The target was a DUF4136 domain-containing protein from Planctomycetia, possibly a single domain of a longer chain.

Target sequence: MSLRGLFVLAALWLVGCKQEVKVAFDITPPPPIETNFDRLPTVLAGIPKTGVALLYEGLPSDFWEPQLLEQELARTKTVRLHGYPFYEELLAWQGADGEQLTALLSARTSFATYTDGKKGGGFHANYCLEWKSSEGTTHVVISLEGGEVKMYVPKSELHCDLSQEAAQKLRQLLSPYRKNCPVETPSP

The starting design was a 94-residue minibinder: QRYRFEARVVYDPDVGLTFIELEHGGKVYVAVYKFRDVLEEFLEELKARNEDYEEEDIDEEELEELERDPEYVTKVLLFLARVYGYEVVRAMLQ

Modelled complex:
Amino acid sequence: MSLRGLFVLAALWLVGCKQEVKVAFDITPPPPIETNFDRLPTVLAGIPKTGVALLYEGLPSDFWEPQLLEQELARTKTVRLHGYPFYEELLAWQGADGEQLTALLSARTSFATYTDGKKGGGFHANYCLEWKSSEGTTHVVISLEGGEVKMYVPKSELHCDLSQEAAQKLRQLLSPYRKNCPVETPSP
Amino acid sequence: QRYRFEARVVYDPDVGLTFIELEHGGKVYVAVYKFRDVLEEFLEELKARNEDYEEEDIDEEELEELERDPEYVTKVLLFLARVYGYEVVRAMLQ
């Protein structure tokens, strides 16, 4: 048998092989949240028209980067806000970005009714915004990947989509605000 | 509540099918998928995740190449395990 013939047989043999993966993993379903878009005026009343939020950076995705998430939870100090982990270190705004982001999220036209059925493990919390007032704390948890937000005000809550325009603007505004979260670039 | 799953996923390229067994709490959940359907869903999710970086559609020849790439197949099978796991959890909570 020639060496050339051996390589050809090996290549043909590999083409028909079954491939198997064995894996163990955990799923923690997110806490339930209201999706009735009629709540929008109530939750937007908790977002000031001007000023800046405290900015929390999110950890890696539990769906796409579960090993990186476990490493970061073990390595760093984090806080949990509405069931999602964030780095304890707050990010500092540059220029007028904080004011621009507040203005964007205070406009009704930035939001749309939640669209169910998104794949990829649901909501990945990329950032959380925090405003404090005499009436209490407002949180907006942002998923840039899903183009959606979870808004929490003292007496109400809403999970909704961002409009396409608002999602694009938010991604641009937040693009320089990555400090602690490790990068794992997916390859097609 | 946290749900622990153990999954076994098998791709059979001769028939283009993917078999999944998902175990939780002594119960076994099974499903069969066309591999091409899972691959296309995986690519669509990657596009959404990495917006403008992959603007062009992947043609049939490229899809066939991905189906033969063991590392890429592994990524797709891991993706399916997690997707099916979430579907099972959703069904349990109804």

The site comprised a target strand from Gln19 to Ile27 and neighbouring loops bearing Phe63, Trp64 and Lys119. The binder's first strand paired with the target strand, while its first and third helices supplied side-chain contacts. All structures and outcomes came from computational modelling and were not tested experimentally. Mutations were made only in the binder, each time in the best design so far, called the reference.

## Mutant 1

Phe42Trp with Phe79Leu was predicted to reduce affinity greatly compared with the starting design. Both phenylalanines had rested against target Trp64, and Phe79 also met target Phe63. Enlarging one ring and removing the other may have disrupted this aromatic cluster, but no reliable pose emerged to show how.

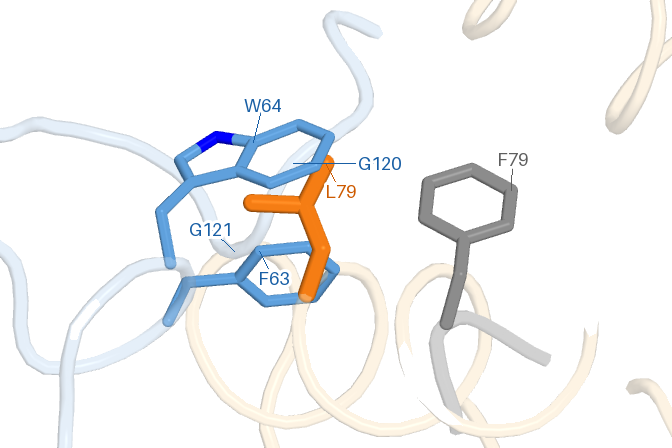
Phe79Leu laid onto the earlier pose near target Phe63 and Trp64, with the old side chain gray, the new one orange and target residues blue. Dashes in these pictures mark polar contacts in a single prediction; the description keeps to bonds found in a majority of the models.

## Mutant 2

The Arg82Ala, Tyr86Ser mutant lost much of its predicted affinity. Arg82 had lain against target Phe25 and Phe63 and hydrogen-bonded to the latter's backbone; alanine retained only packing against Phe63. Tyr86 had covered target Ile27, Phe63 and Gly121, whereas serine merely grazed Ile27. The short replacements probably left this surface poorly filled.

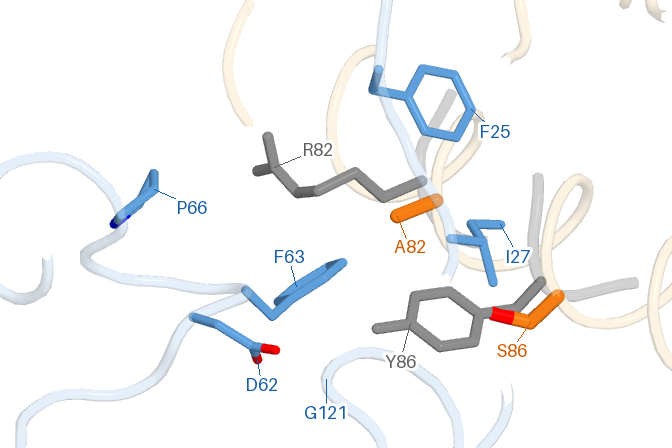
Arg82Ala and Tyr86Ser near target Phe25, Ile27, Phe63 and Gly121.

## Mutant 3

Modelled binding after Glu45Tyr and Leu93Tyr was weaker. Tyr45 hydrogen-bonded to target Trp64 but gave up the glutamate's contacts with target Lys119 and Gly120, and Tyr93 lost the leucine's packing on target Pro29. These losses apparently outweighed the gains, which included a salt bridge from binder Arg90 to target Asp116.

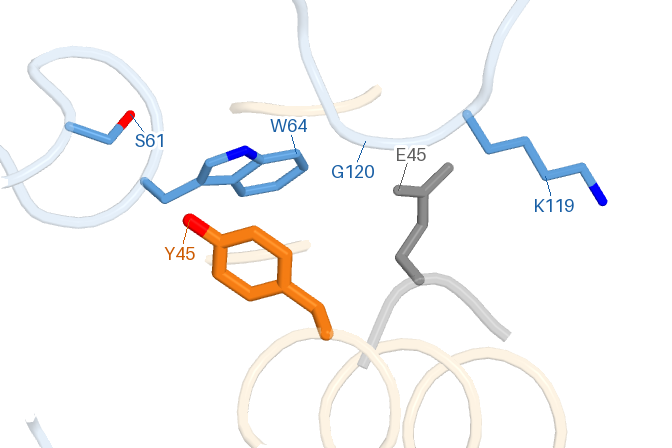
Glu45Tyr near target Trp64, Lys119 and Gly120.

## Mutant 4

For this binder, Asp14Ser with Ala81Trp severely hindered predicted binding. Position 14 had little contact to lose. Ala81 had sat against target Phe25, and tryptophan additionally reached target Val23 and Phe63. However, the pose shifted, and binder Phe42 and Leu46 left target Trp64, suggesting that the large ring did not fit the original arrangement.

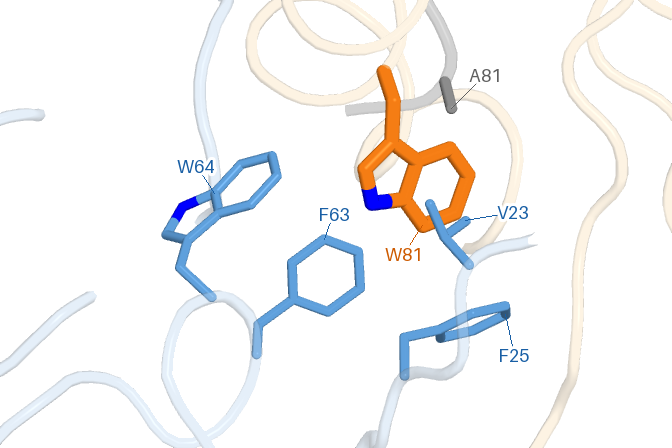
Ala81Trp near target Val23, Phe25 and Phe63, with the old binder laid onto the new pose.

## Mutant 5

The Tyr11Lys, Pro70Arg, Phe79Tyr mutant appeared in the model to bind far less strongly than the reference. Tyr11 and Pro70 had both hydrogen-bonded through their backbones to target Gln19, and Phe79 had nestled against target Phe63 and Trp64. A hydroxyl might be costly among those rings, but without a dependable pose the cause remained unresolved.

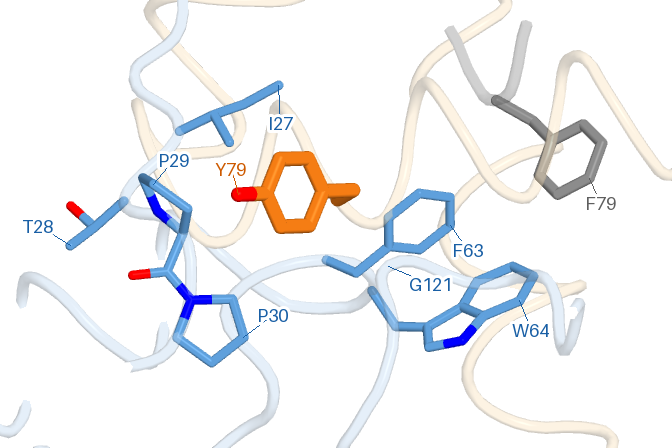
Phe79Tyr laid onto the earlier pose near target Phe63 and Trp64.

## Mutant 6

Together, Phe5Val, Glu41Tyr and Leu46Phe were predicted to reduce affinity sharply. The original residues had contacted separate parts of the target: Phe5 met Phe25 and Ile27, Glu41 met Lys119, and Leu46 met Trp64 and Pro188. The mutant could not be placed with confidence, so no single mutation could be blamed.

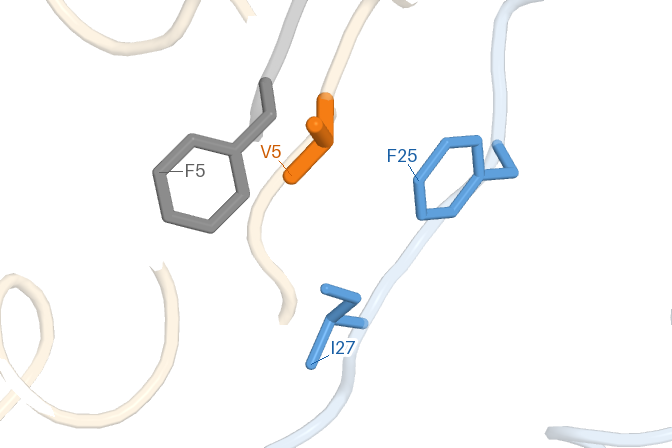
Phe5Val near target Phe25 and Ile27.

## Mutant 7

The Asp14Glu, Arg49Tyr mutant gained predicted affinity and became the reference. Position 14 only brushed target Gly16 before and after. In the first helix, Arg49 had formed salt bridges with target Glu65 and Glu145; tyrosine instead hydrogen-bonded to Glu65 and lay against target Ser61, Trp64, Glu65 and Glu145. A rigid ring with a polar tip plausibly suited this partly aromatic, partly acidic surface, although the mutations were not tested separately.

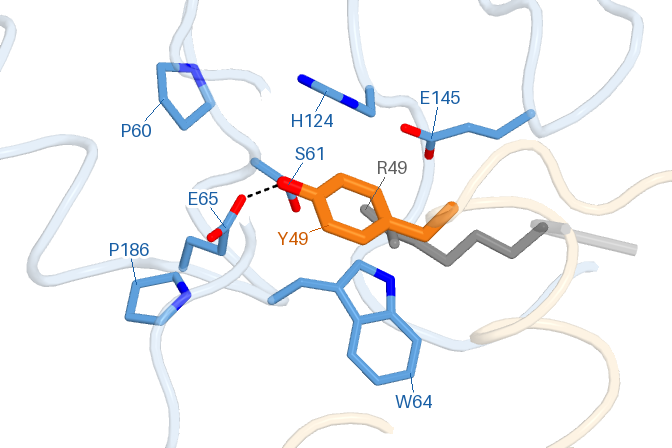
Arg49Tyr among target Ser61, Trp64, Glu65 and Glu145.

## Mutant 8

Computed binding after Val9Ala and Leu78Gln was about the same, and neither was carried forward here. Ala9 preserved the main-chain hydrogen bond to target Val21, which does not require a particular side chain. Gln78 lost most of the leucine's packing on target Val21 and Val23, suggesting that this hydrophobic contact was dispensable in this pairing.

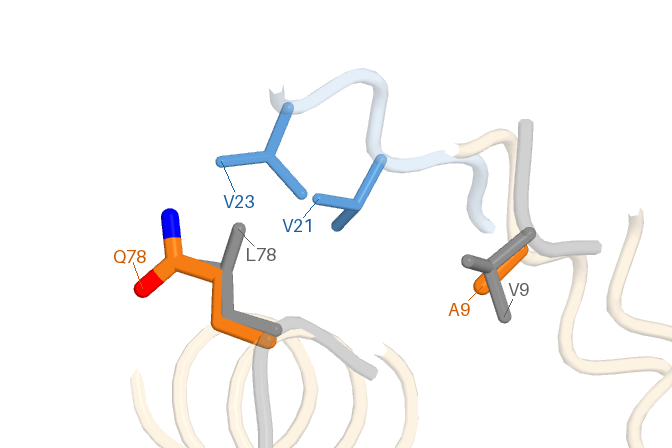
Val9Ala and Leu78Gln beside target Val21 and Val23.

## Mutant 9

Arg4His with Arg8Asn was roughly neutral for predicted binding, and the reference stood. His4 replaced a salt bridge to target Asp26 with a hydrogen bond. Asn8 stayed against target Glu20 and Lys22, hydrogen-bonding to the former. Polar contacts thus seemed adequate substitutes for positive charge at these strand positions.

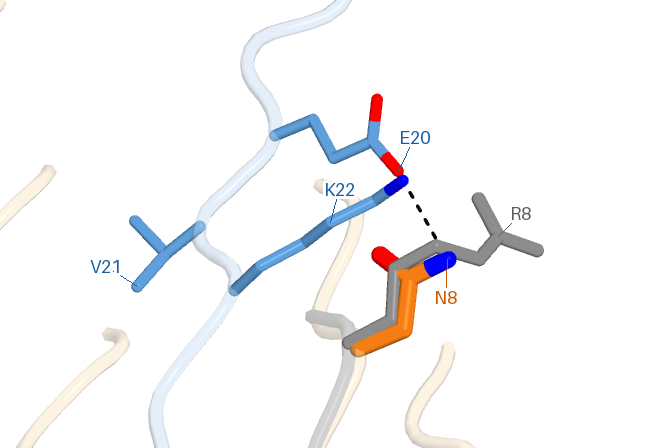
Arg8Asn near target Glu20 and Lys22.

## Mutant 10

The Phe5Asn, Pro13Ala, Arg82Glu mutant seemed, by prediction, to bind much less strongly than the reference, and gave no trustworthy pose. Phe5 had covered target Phe25 and Ile27, and Pro13 had touched target Cys17. Arg82 had donated a hydrogen bond to the backbone of target Asp62. Glutamate could not do so and might repel that acidic residue, one possible contribution to the loss.

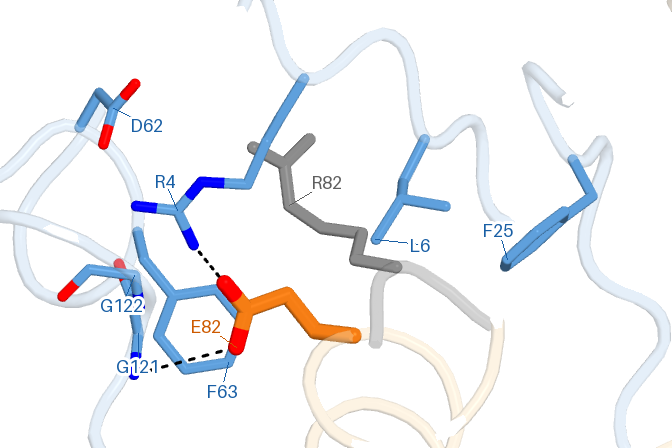
Arg82Glu near target Phe25, Asp62 and Phe63.

## Mutant 11

Ala7Asp, Asp12Tyr and Leu22Thr were together predicted to reduce affinity drastically. Ala7 had paired with the backbone of target Val23, Asp12 had formed a salt bridge with target Lys18, and Leu22 had touched target Phe25. No convincing pose was obtained, but a charge beside hydrophobic residues and the loss of an ion pair were both plausible costs.

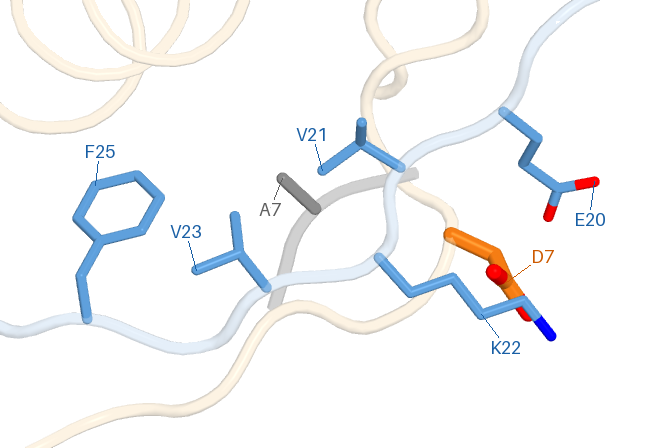
Ala7Asp laid onto the earlier pose near target Val21, Val23 and Phe25.

## Mutant 12

The Glu6Asp, Gly85Asp mutant lost predicted affinity. Position 6 remained marginal to the interface. Gly85 had scarcely met target Phe25 and Ile27, whereas aspartate pressed against both, and binder Phe5 and Leu22 lost contact with Phe25. The carboxylate probably crowded this nonpolar patch and was poorly solvated there.

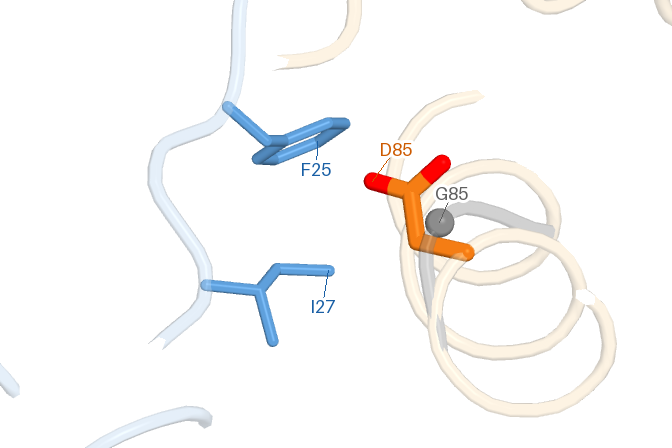
Gly85Asp against target Phe25 and Ile27.

## Mutant 13

Predicted binding after Ala7Leu and Arg8Lys was far weaker, with no credible pose. Ala7 had paired with target Val23, and Arg8 had lain along target Glu20 and Lys22. Because lysine was a conservative change and asparagine had been tolerated there, suspicion fell on position 7, which may lack room for either leucine or aspartate.

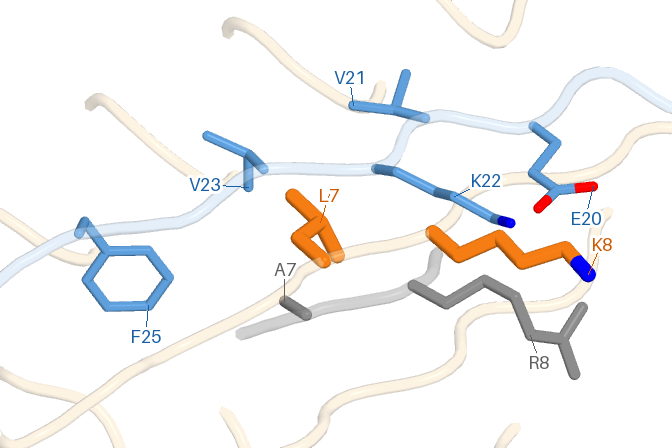
Ala7Leu and Arg8Lys laid onto the earlier pose along target Glu20 to Phe25.

## Mutant 14

Phe5Trp with Pro13Lys hindered modelled binding. Trp5 kept the phenylalanine's contacts with target Phe25 and Ile27, and Lys13 exchanged packing on target Cys17 for a backbone hydrogen bond. However, binder Arg82 lost its hold on target Phe25 and Asp62, possibly because the larger ring disturbed the shared patch.

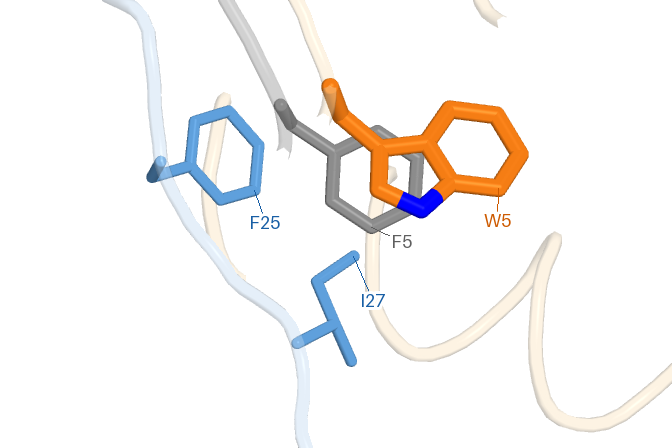
Phe5Trp against target Phe25 and Ile27.

## Mutant 15

In the model, the Val9Ala, Tyr53Trp mutant bound about as strongly as the reference, which was retained. Ala9 again maintained strand pairing with target Val21. The loop residue at position 53 traded contact with target Arg171 for contact with target Pro188, apparently without net benefit.

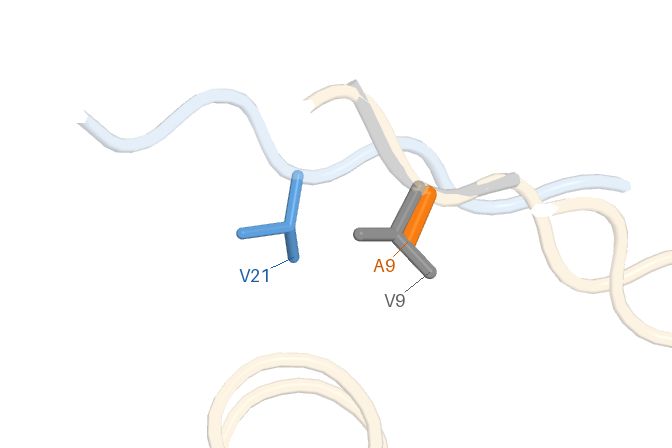
Val9Ala beside target Val21.

## Mutant 16

Phe5Gln, Val9Ala and Tyr86Arg were together predicted to enhance affinity, and all were carried forward. Gln5 and Ala9 preserved strand pairing, and glutamine still lay against target Phe25 and Ile27. Arg86 gave up the tyrosine's contact with target Ile27 but met target Phe63 and hydrogen-bonded to the backbone of target Gly121, as binder Glu45 now also did. Arginine's long, hydrogen-donating side chain may have suited this glycine-rich loop, though its contribution was not isolated.

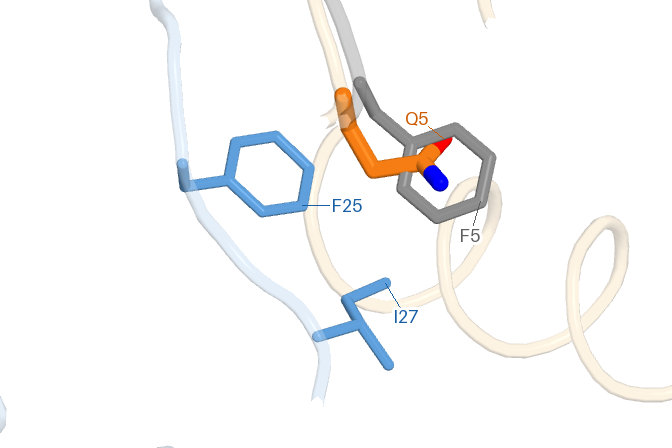
Phe5Gln against target Phe25 and Ile27.

## Mutant 17

The Val83Ala, Arg90Lys mutant gained predicted affinity and replaced the reference. Ala83 touched target Phe63 as valine had, while Lys90 skimmed target Asp116, where arginine had made no lasting contact. Elsewhere, binder Glu51 no longer approached the like-charged target Glu145. Relief of this repulsion may have helped, but the contacts at the mutated positions explained little.

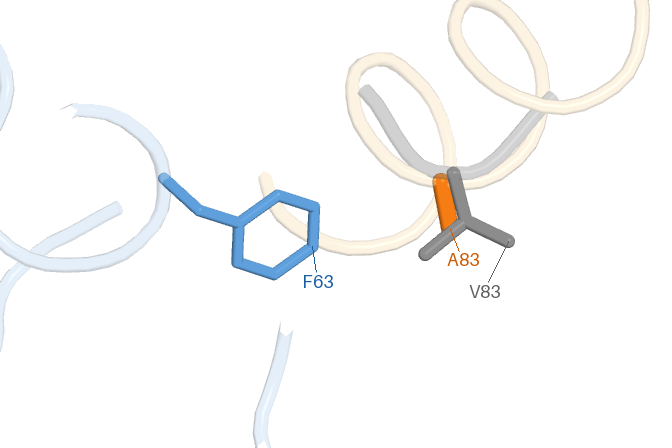
Val83Ala beside target Phe63.

## Mutant 18

Computed binding after Gln5Phe, Thr74Glu and Ala81Ile was weaker. Phe5 made the same contacts as glutamine, and Ile81 packed more extensively than alanine, against target Val21, Val23 and Phe25. However, Glu74 lost the threonine's hydrogen bond to target Gln19, and binder Glu41 and Glu44 lost their salt bridges to target Lys119. The added hydrophobic contact apparently failed to offset these losses.

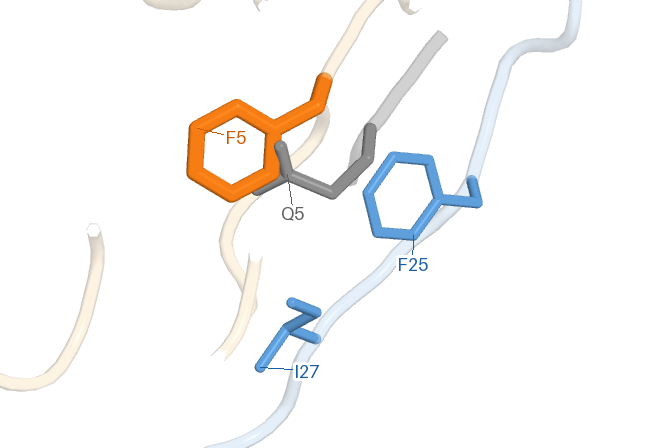
Gln5Phe against target Phe25 and Ile27.

## The resulting interface

The best design was mutant 17, which carried Phe5Gln, Val9Ala, Asp14Glu, Arg49Tyr, Val83Ala, Tyr86Arg and Arg90Lys. It was predicted to bind far better than the starting design, with a confidently modelled interface.

Final sequence: QRYRQEARAVYDPEVGLTFIELEHGGKVYVAVYKFRDVLEEFLEELKAYNEDYEEEDIDEEELEELERDPEYVTKVLLFLARAYGREVVKAMLQ

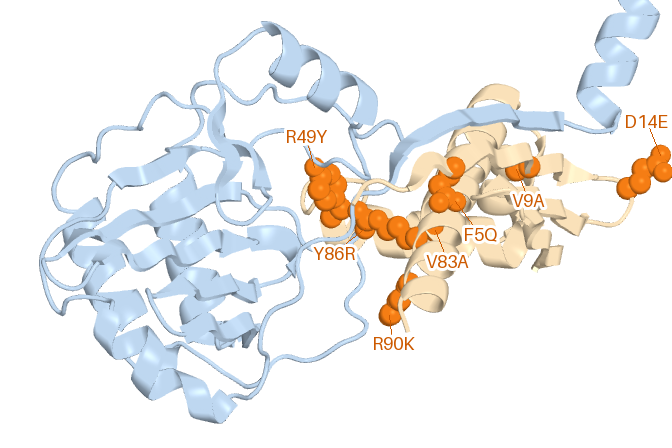
The final complex, with the target pale blue, the binder pale orange and side chains differing from the start as orange spheres.

The predictions favored a binder that paired through positions 3, 5, 7, 9 and 11 with the target strand, with alanine at 7, glutamine or phenylalanine at 5, and polar residues at 4 and 8. Around target Phe63 and Trp64, they favored Phe42, Leu46 and Phe79 for nonpolar packing, Tyr49 for a ring capable of hydrogen bonding, and long arginines at 82 and 86, accompanied by a small residue at 83. The preferred design also placed glutamates at 41, 44 and 45 beside target Lys119 and kept Thr74 bonded to target Gln19.

The predictions disfavored larger side chains at binder positions 7 and 81, aspartate at 85, and the replacement of Phe79 or Arg82. Since every mutant combined mutations, these preferences remained inferences, but they suggested that this target rewarded close fit and well-placed polar groups more than added bulk.